Student: What are the two sequences?

Tutor: The target is a fungal 6-O-methylguanine-DNA methyltransferase: MPKIPTDEQLTFHYAVYSKILQIPKGHVTSYGQISRLIHCPRNARQVGMSLKHMDYYVEFLRDTNGDQIFDLSLIPWWRVINSQGTISKRDTDQAVLRQVQRLTDEDVEVEKFDWTSRSRPPSSWTPYHVDFQRYGWFPEVEDEDEEENDHTQIKVEDTGELD

The starting design is a 68-residue minibinder: QTLSAPAQFLYRYVKHGSKKMRRMMLKDFPLPEEEKEMIIEMLEAIDAAAGDDEDFGYNFDDEFDDDQ

Computed backbone of the complex, before any changes:
């Protein structure tokens, strides 16, 4: 029996879905970018879990009149992929193909790599890849500069999915 | 003044966010500026009453069993 989410947990999920709604049609971003945009930079894994269980969490996100805040059919979950540009593995191959179809319907090219080569990806990846140079959405994260000694270091994005 | 239903909803959740998350949520959510100012005042009152122990990173132990 799943636990009823706390208000802190619901705040996180609200922030995730609200930010994902801002991803423009025909673009993709990473789980890690979403986590940075909502100022939870260490929570890329929880972004993935929020999307995995989206149908559960949206039921608790209601206004004071009891009406749902989010329409599940309108949240563009398919626009979030891992930081390497690869569509993440899901419970079924059909779920992966549904994500591919949603992206293709938006004119996002999804390439399928041939697994017969030696370059075998981690088990959490699929063969489907999207070119971030062409389709990426990585806006600057606001409010980053006042608390940190952020030197201009080149940072590799987190792997993004559930880390 | 009584906050509108959308503003009451936003306040319910934004009060659990970090300072940066609160600013992001208030910027992104479409409300009249008067209501945003009211929410900000309410948040400042909570922070003053609670002291400075509200340093948040959301640390979710999994609500579901963790797998990949």
């Amino acid at each position: 029996m799943p636990k009823i989410p706390t208000d802190e947990q619901l705040t996180f999920h609200y922030a995730v879905y609200s930010k994902i709604l801002q991803i423009p049609k025909g673009h993709v971003t990473s789980y890690g970018q979403i986590s940075r945009l909502i100022h939870c930079p260490r929570n890329a894994r929880q972004v993935g879990m929020s999307l995995k269980h989206m149908d559960y969490y949206v039921e608790f996100l209601r206004d004071t009149n009891g009406d749902q805040i989010f329409d599940l059919s309108l949240i563009p979950w398919w626009r979030v992929i891992n930081s390497q540009g690869t569509i993440s593995k899901r419970d079924t191959d059909q779920a992966v193909l549904r994500q591919v179809q949603r992206l293709t319907d938006e004119d996002v090219e999804v390439e399928k790599f041939d697994w017969t080569s030696r370059s075998r990806p981690p088990s959490s990846w699929t063969p489907y890849h999207v070119d971030f140079q062409r389709y990426g959405w990585f806006p600057e994260v606001e409010d980053e500069d006042e608390e940190e000694n952020d030197h201009t270091q080149i940072k590799v994005e987190d792997t993004g999915e559930l880390d | 003044q009584t906050l509108s239903a959308p503003a009451q909803f936003l306040y319910r959740y934004v009060k659990h966010g970090s300072k940066k998350m609160r600013r992001m949520m208030l910027k992104d959510f479409p409300l009249p500026e008067e209501e945003k100012e009211m929410i900000i005042e309410m948040l400042e009152a909570i922070d003053a009453a609670a002291g400075d122990d509200e340093d948040f990173g959301y640390n979710f132990d999994d609500e579901f069993d963790d797998d990949q």

Student: Where does the binder sit?

Tutor: Its first helix lies against target residues D7 to Y14 and the loop around target D63. Its second helix meets target K19, I38 and an acidic stretch that includes E142 and D143. A loop near the binder's C-terminus lays aromatic side chains against target F12, C40, Q46 and H53. All these structures are models, so every effect on binding is predicted rather than measured.

Student: The first step is Y13W. In the binder's first helix, Y13 rests against target L10, T11 and L61, with a backbone hydrogen bond to T11. What does tryptophan do?

Tutor: Predicted affinity falls, and the starting design remains the current lead. The mutant cannot be placed on the target with confidence, so its contacts are unknown. The larger ring may not fit where tyrosine does.

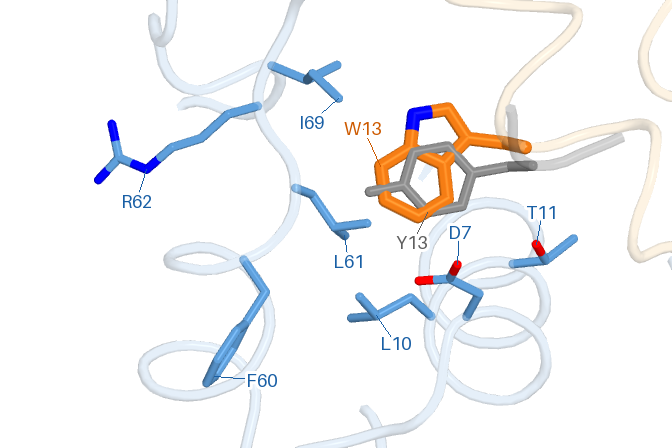
Binder mutation Y13W near target L10, T11 and L61, with the old side chain gray, the new one orange and target residues blue. Each close-up shows one of several predicted models, with close polar atoms joined by dashes; the text counts only contacts that most of the models share.

Student: What about K27R? This lysine in the binder's second helix forms a salt bridge with target E142.

Tutor: Predicted affinity is about the same, so K27 stays. Arginine still touches E142, but without the salt bridge, and comes near the like charge of target K19. Binder K20 also loses its hold on target D143. These differences apparently cost little.

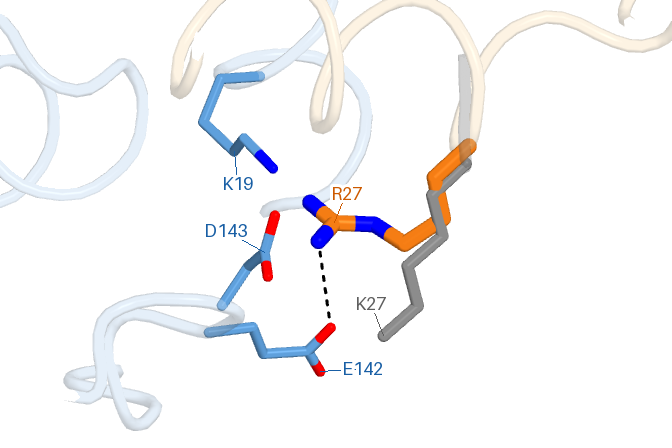
Binder mutation K27R with target K19, E142 and D143.

Student: In the same helix, binder R23 makes a salt bridge with target D143. How does R23E fare?

Tutor: It is a poorer predicted binder and is set aside. Glutamate puts a negative charge beside D143, probably turning attraction into repulsion. New backbone hydrogen bonds from the binder's tail to target M1 and K3 do not make up for it.

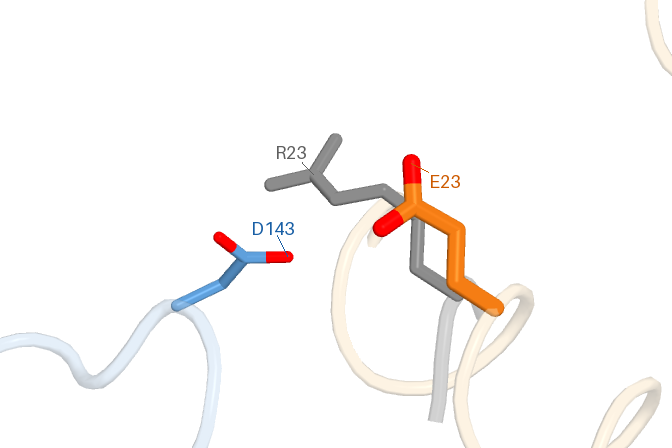
Binder mutation R23E beside target D143.

Student: And R23F, replacing that same salt-bridging arginine with a ring?

Tutor: That gives a predicted loss, so R23 stays. Phenylalanine lies against target D143 and E144, but the binder shifts, and its R12 loses a salt bridge to target D7. Since a neutral and a negative replacement both fall short, this acidic patch seems to prefer a positive partner.

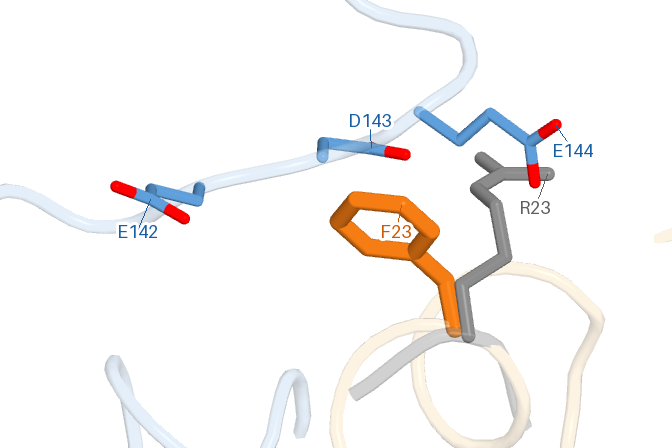
Binder mutation R23F with target E142, D143 and E144.

Student: In the binder's C-terminal loop, Y58 touches target E8 and C40. What happens with Y58F?

Tutor: Predicted affinity rises, and this design becomes the current lead. The ring keeps those neighbors and adds target T11 and F12. Nearby, binder D62 gains a hydrogen bond to target Q9, and binder E63 a backbone bond to target K3. Removing the hydroxyl probably lets the ring settle further in without burying a polar group.

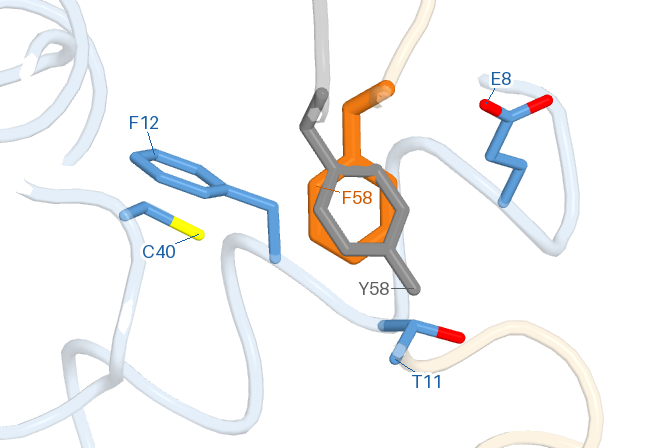
Binder mutation Y58F among target E8, T11, F12 and C40.

Student: So binder F58 now contacts target E8, T11, F12 and C40. What does F58L do?

Tutor: It makes a poorer predicted binder, and F58 is retained. Leucine reaches only E8 and F12, the binder moves, and its D62 and E63 let go of target Q9. Being hydrophobic is apparently not enough. Taken with tyrosine, this suggests that the spot suits a broad, flat ring with no polar tip.

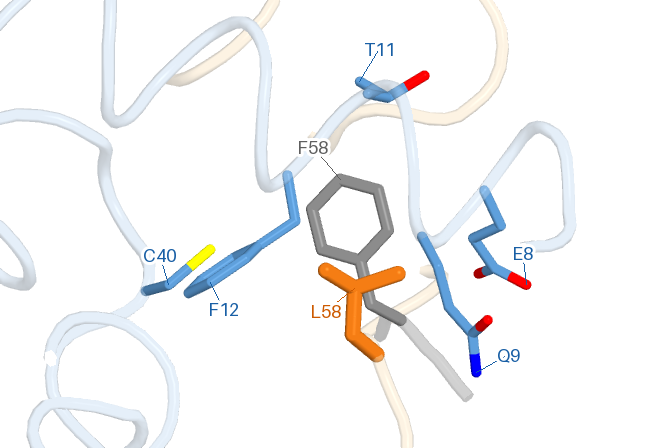
Binder mutation F58L with target E8, Q9, T11, F12 and C40.

Student: K27R comes up again, now in the design carrying F58, where binder K27 still pairs with target E142. What is the result?

Tutor: There is no clear predicted change, and the current lead keeps lysine. This time arginine preserves the salt bridge. Either positive residue seems acceptable here.

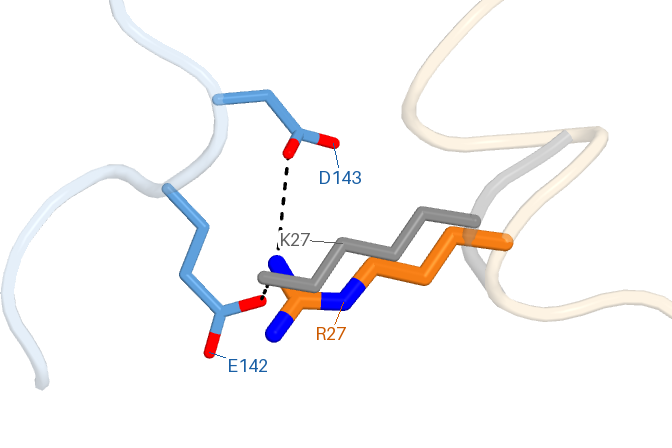
Binder mutation K27R near target E142 and D143.

Student: Back in the binder's first helix, F9 lies against target Y14, L61, R62, D63 and I69. How does F9T turn out?

Tutor: It brings a predicted gain and joins Y58F in the current lead. Threonine touches just D63 and I69, but adds a hydrogen bond to the backbone of target T64. The binder repositions, and its R12 leaves target D7 to bond with the backbone of target R62 and D63. A small polar side chain probably lets the helix fit this loop better, even though it covers less surface.

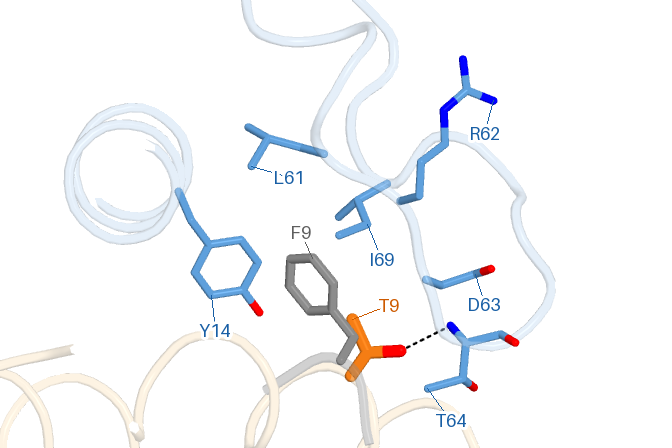
Binder mutation F9T with target Y14, the L61 to T64 stretch and I69.

Student: E34, in the binder's third helix, has no lasting contact with the target. What does E34A do?

Tutor: Predicted affinity holds level, and the mutation is not kept. Alanine also stays clear of the target. Binder K20 trades its salt bridge with target E147 for pairings with D145 and E148, which suggests that it has interchangeable partners in that acidic stretch.

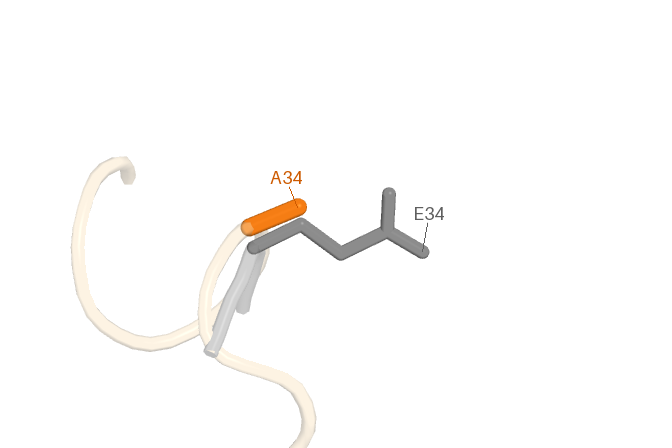
Binder mutation E34A, with no target residue near enough to show.

Student: And D61A? That aspartate in the binder's C-terminal loop also lacks a regular partner on the target.

Tutor: The prediction is essentially unchanged, so D61 stays. Alanine finds no partner either. Binder K20 makes the same switch, and binder D65 adds a backbone hydrogen bond to target M1, with no evident benefit.

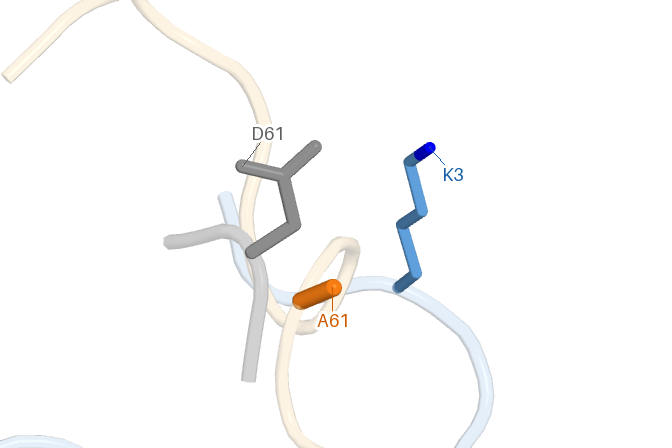
Binder mutation D61A near target K3.

Student: Binder R12 now bonds to the backbone of target R62 and D63 and touches T64. What happens with R12H?

Tutor: There is neither a predicted gain nor a loss, and the current lead keeps R12. Histidine holds no consistent contact with the target, and the binder shifts. The contacts don't explain why that costs so little, but it argues against crediting the arginine's hydrogen bonds for the gain from F9T.

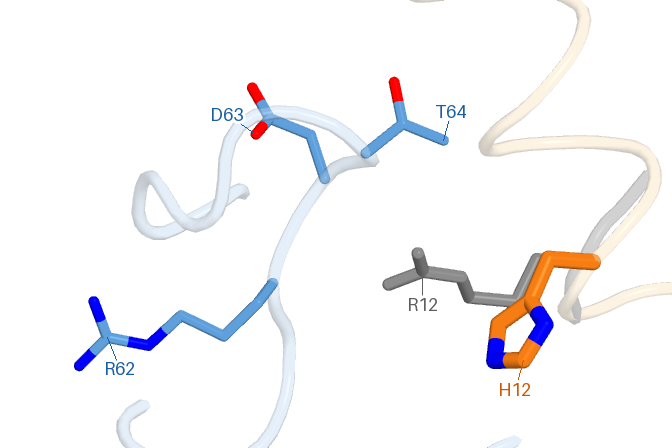
Binder mutation R12H beside target R62, D63 and T64.

Student: What about T9I? Binder T9 sits against target D63 and I69 and bonds to the backbone of T64.

Tutor: Predicted affinity falls, so threonine stays. Isoleucine keeps D63 and I69 and reaches target Y14, but the hydrogen bond is gone, and binder L10 loses touch with Y14. Both side chains branch at the beta carbon, so the likely causes are the missing hydroxyl and the added bulk.

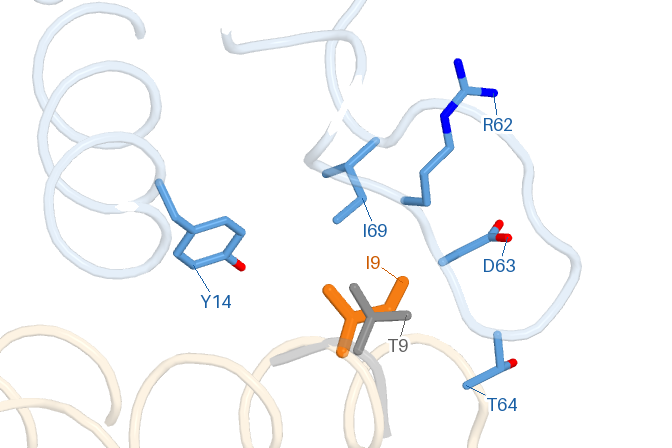
Binder mutation T9I with target Y14, R62, D63, T64 and I69.

Student: A7 is in the binder's first helix but makes no persistent target contact. How does A7G do?

Tutor: It is about as good a predicted binder as the current lead, which stands. Glycine makes no contact either. It tends to loosen helices, and binder L10 does slip off target Y14, but no clear penalty appears.

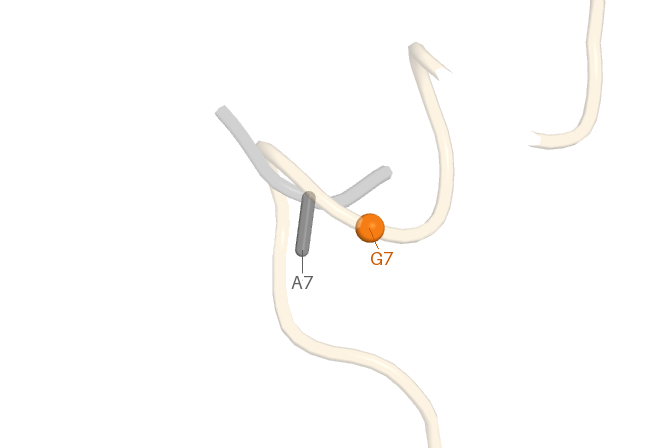
Binder mutation A7G, with no target residue in drawing range.

Student: Near the start of that helix, binder A5 only grazes target T64. What does A5Y give?

Tutor: No real change in predicted affinity, so it is not adopted. Even the large ring merely brushes target T64 and N65. The position probably lies at the open rim of the interface, where there is room but little to grip.

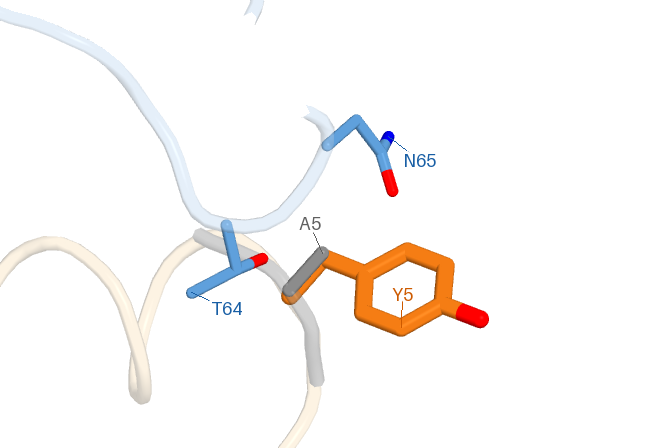
Binder mutation A5Y near target T64 and N65.

Student: And A5S, at that same glancing contact with target T64?

Tutor: Predicted affinity stays about where it is, and A5 remains. Serine forms a hydrogen bond to T64, while binder K20 loses target E147. An exposed hydrogen bond may offer little over the bonds to water that it replaces.

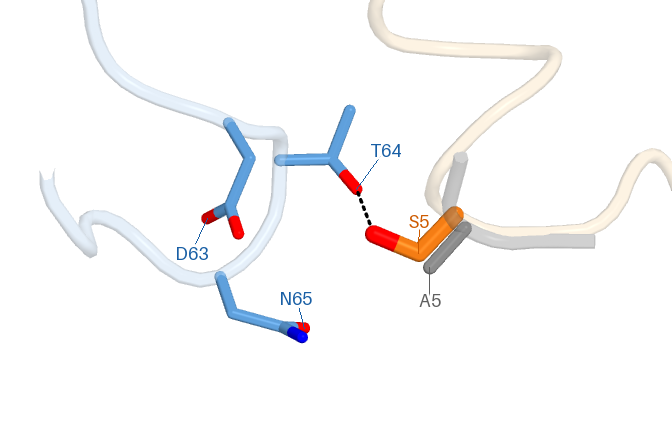
Binder mutation A5S with target D63, T64 and N65.

Student: One helical turn along, binder Q8 also lightly touches target T64. What about Q8T?

Tutor: The prediction hardly moves, so glutamine is kept. Threonine sits more firmly against T64, but binder R12 loses its contact with that residue. One contact may simply replace the other.

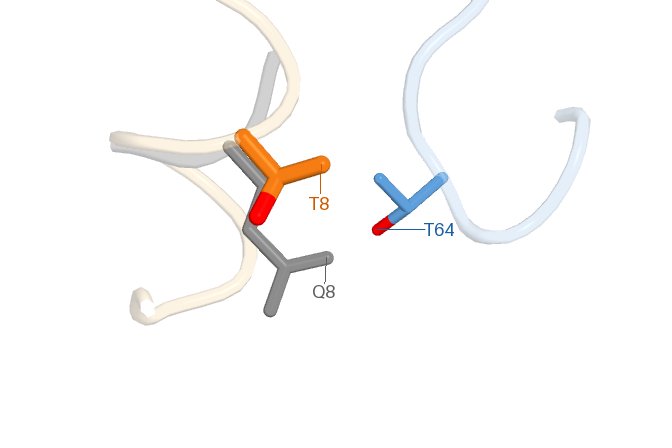
Binder mutation Q8T beside target T64.

Student: What does T9Y do to the binder threonine that touches target D63 and I69 and bonds to the T64 backbone?

Tutor: It causes a large predicted loss, and T9 stays. Tyrosine contacts target Y14, D63 and I69 but lacks the bond to T64. The binder shifts, and its R12 leaves the loop and returns to target D7. Phenylalanine, isoleucine and tyrosine all reach Y14, and all do worse than threonine. Bulk here probably keeps the helix from its better fit, and a hydroxyl at the far end of a ring seems no substitute for one near the backbone.

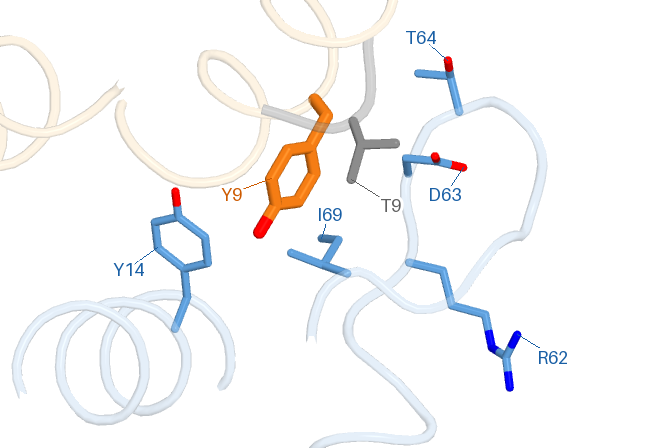
Binder mutation T9Y among target Y14, R62, D63, T64 and I69.

Student: Q68, at the binder's C-terminus, has no stable contact with the target. How does Q68E fare?

Tutor: Predicted affinity is much the same, and the current lead stands. Glutamate finds no partner, so its charge probably faces solvent. Binder K20 adds a salt bridge to target D145 without a clear effect.

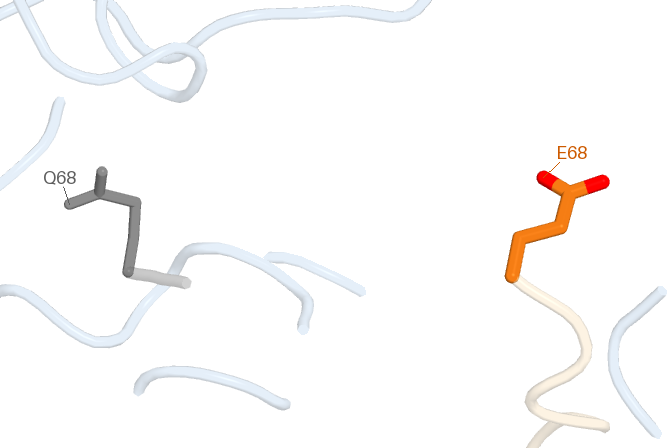
Binder mutation Q68E, with the old binder overlaid on the new pose and no target residue close enough to show.

Student: Which design comes out best overall?

Tutor: The one carrying Y58F and F9T. It has a confidently modeled interface and is a far better predicted binder than the start: QTLSAPAQTLYRYVKHGSKKMRRMMLKDFPLPEEEKEMIIEMLEAIDAAAGDDEDFGFNFDDEFDDDQ

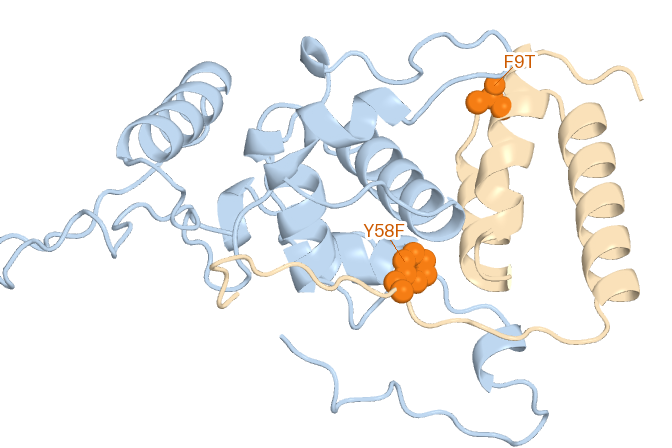
The final complex, with the target pale blue, the binder pale orange and the side chains that differ from the start as orange spheres.

Student: What does this target want from a binder?

Tutor: The predictions favor a small, hydrogen-bonding side chain at binder position 9, where threonine meets the backbone of target T64. At binder position 58 they favor phenylalanine, against target E8 and F12. They also favor keeping binder Y13 by target L10 and L61, and arginine at binder position 23 near the acidic stretch, though that position is tested only in the starting design.

In the final model, binder L10, M21, M24 and M25 add nonpolar packing around target Y14, A15 and I38. Binder F60 covers target F12 and Q46, and binder F64 meets target M49 and H53. Salt bridges join binder D28 to target K19 and binder K20 to target E147. None of these binder residues is mutated, so their importance is inferred from contacts alone.

Binder positions 5, 7, 8, 12, 27, 34, 61 and 68 tolerate the mutations tried, with no predicted gain. The choices the predictions disfavor in the binder are bulky side chains at 9, tryptophan at 13, glutamate or phenylalanine at 23, and leucine or tyrosine at 58.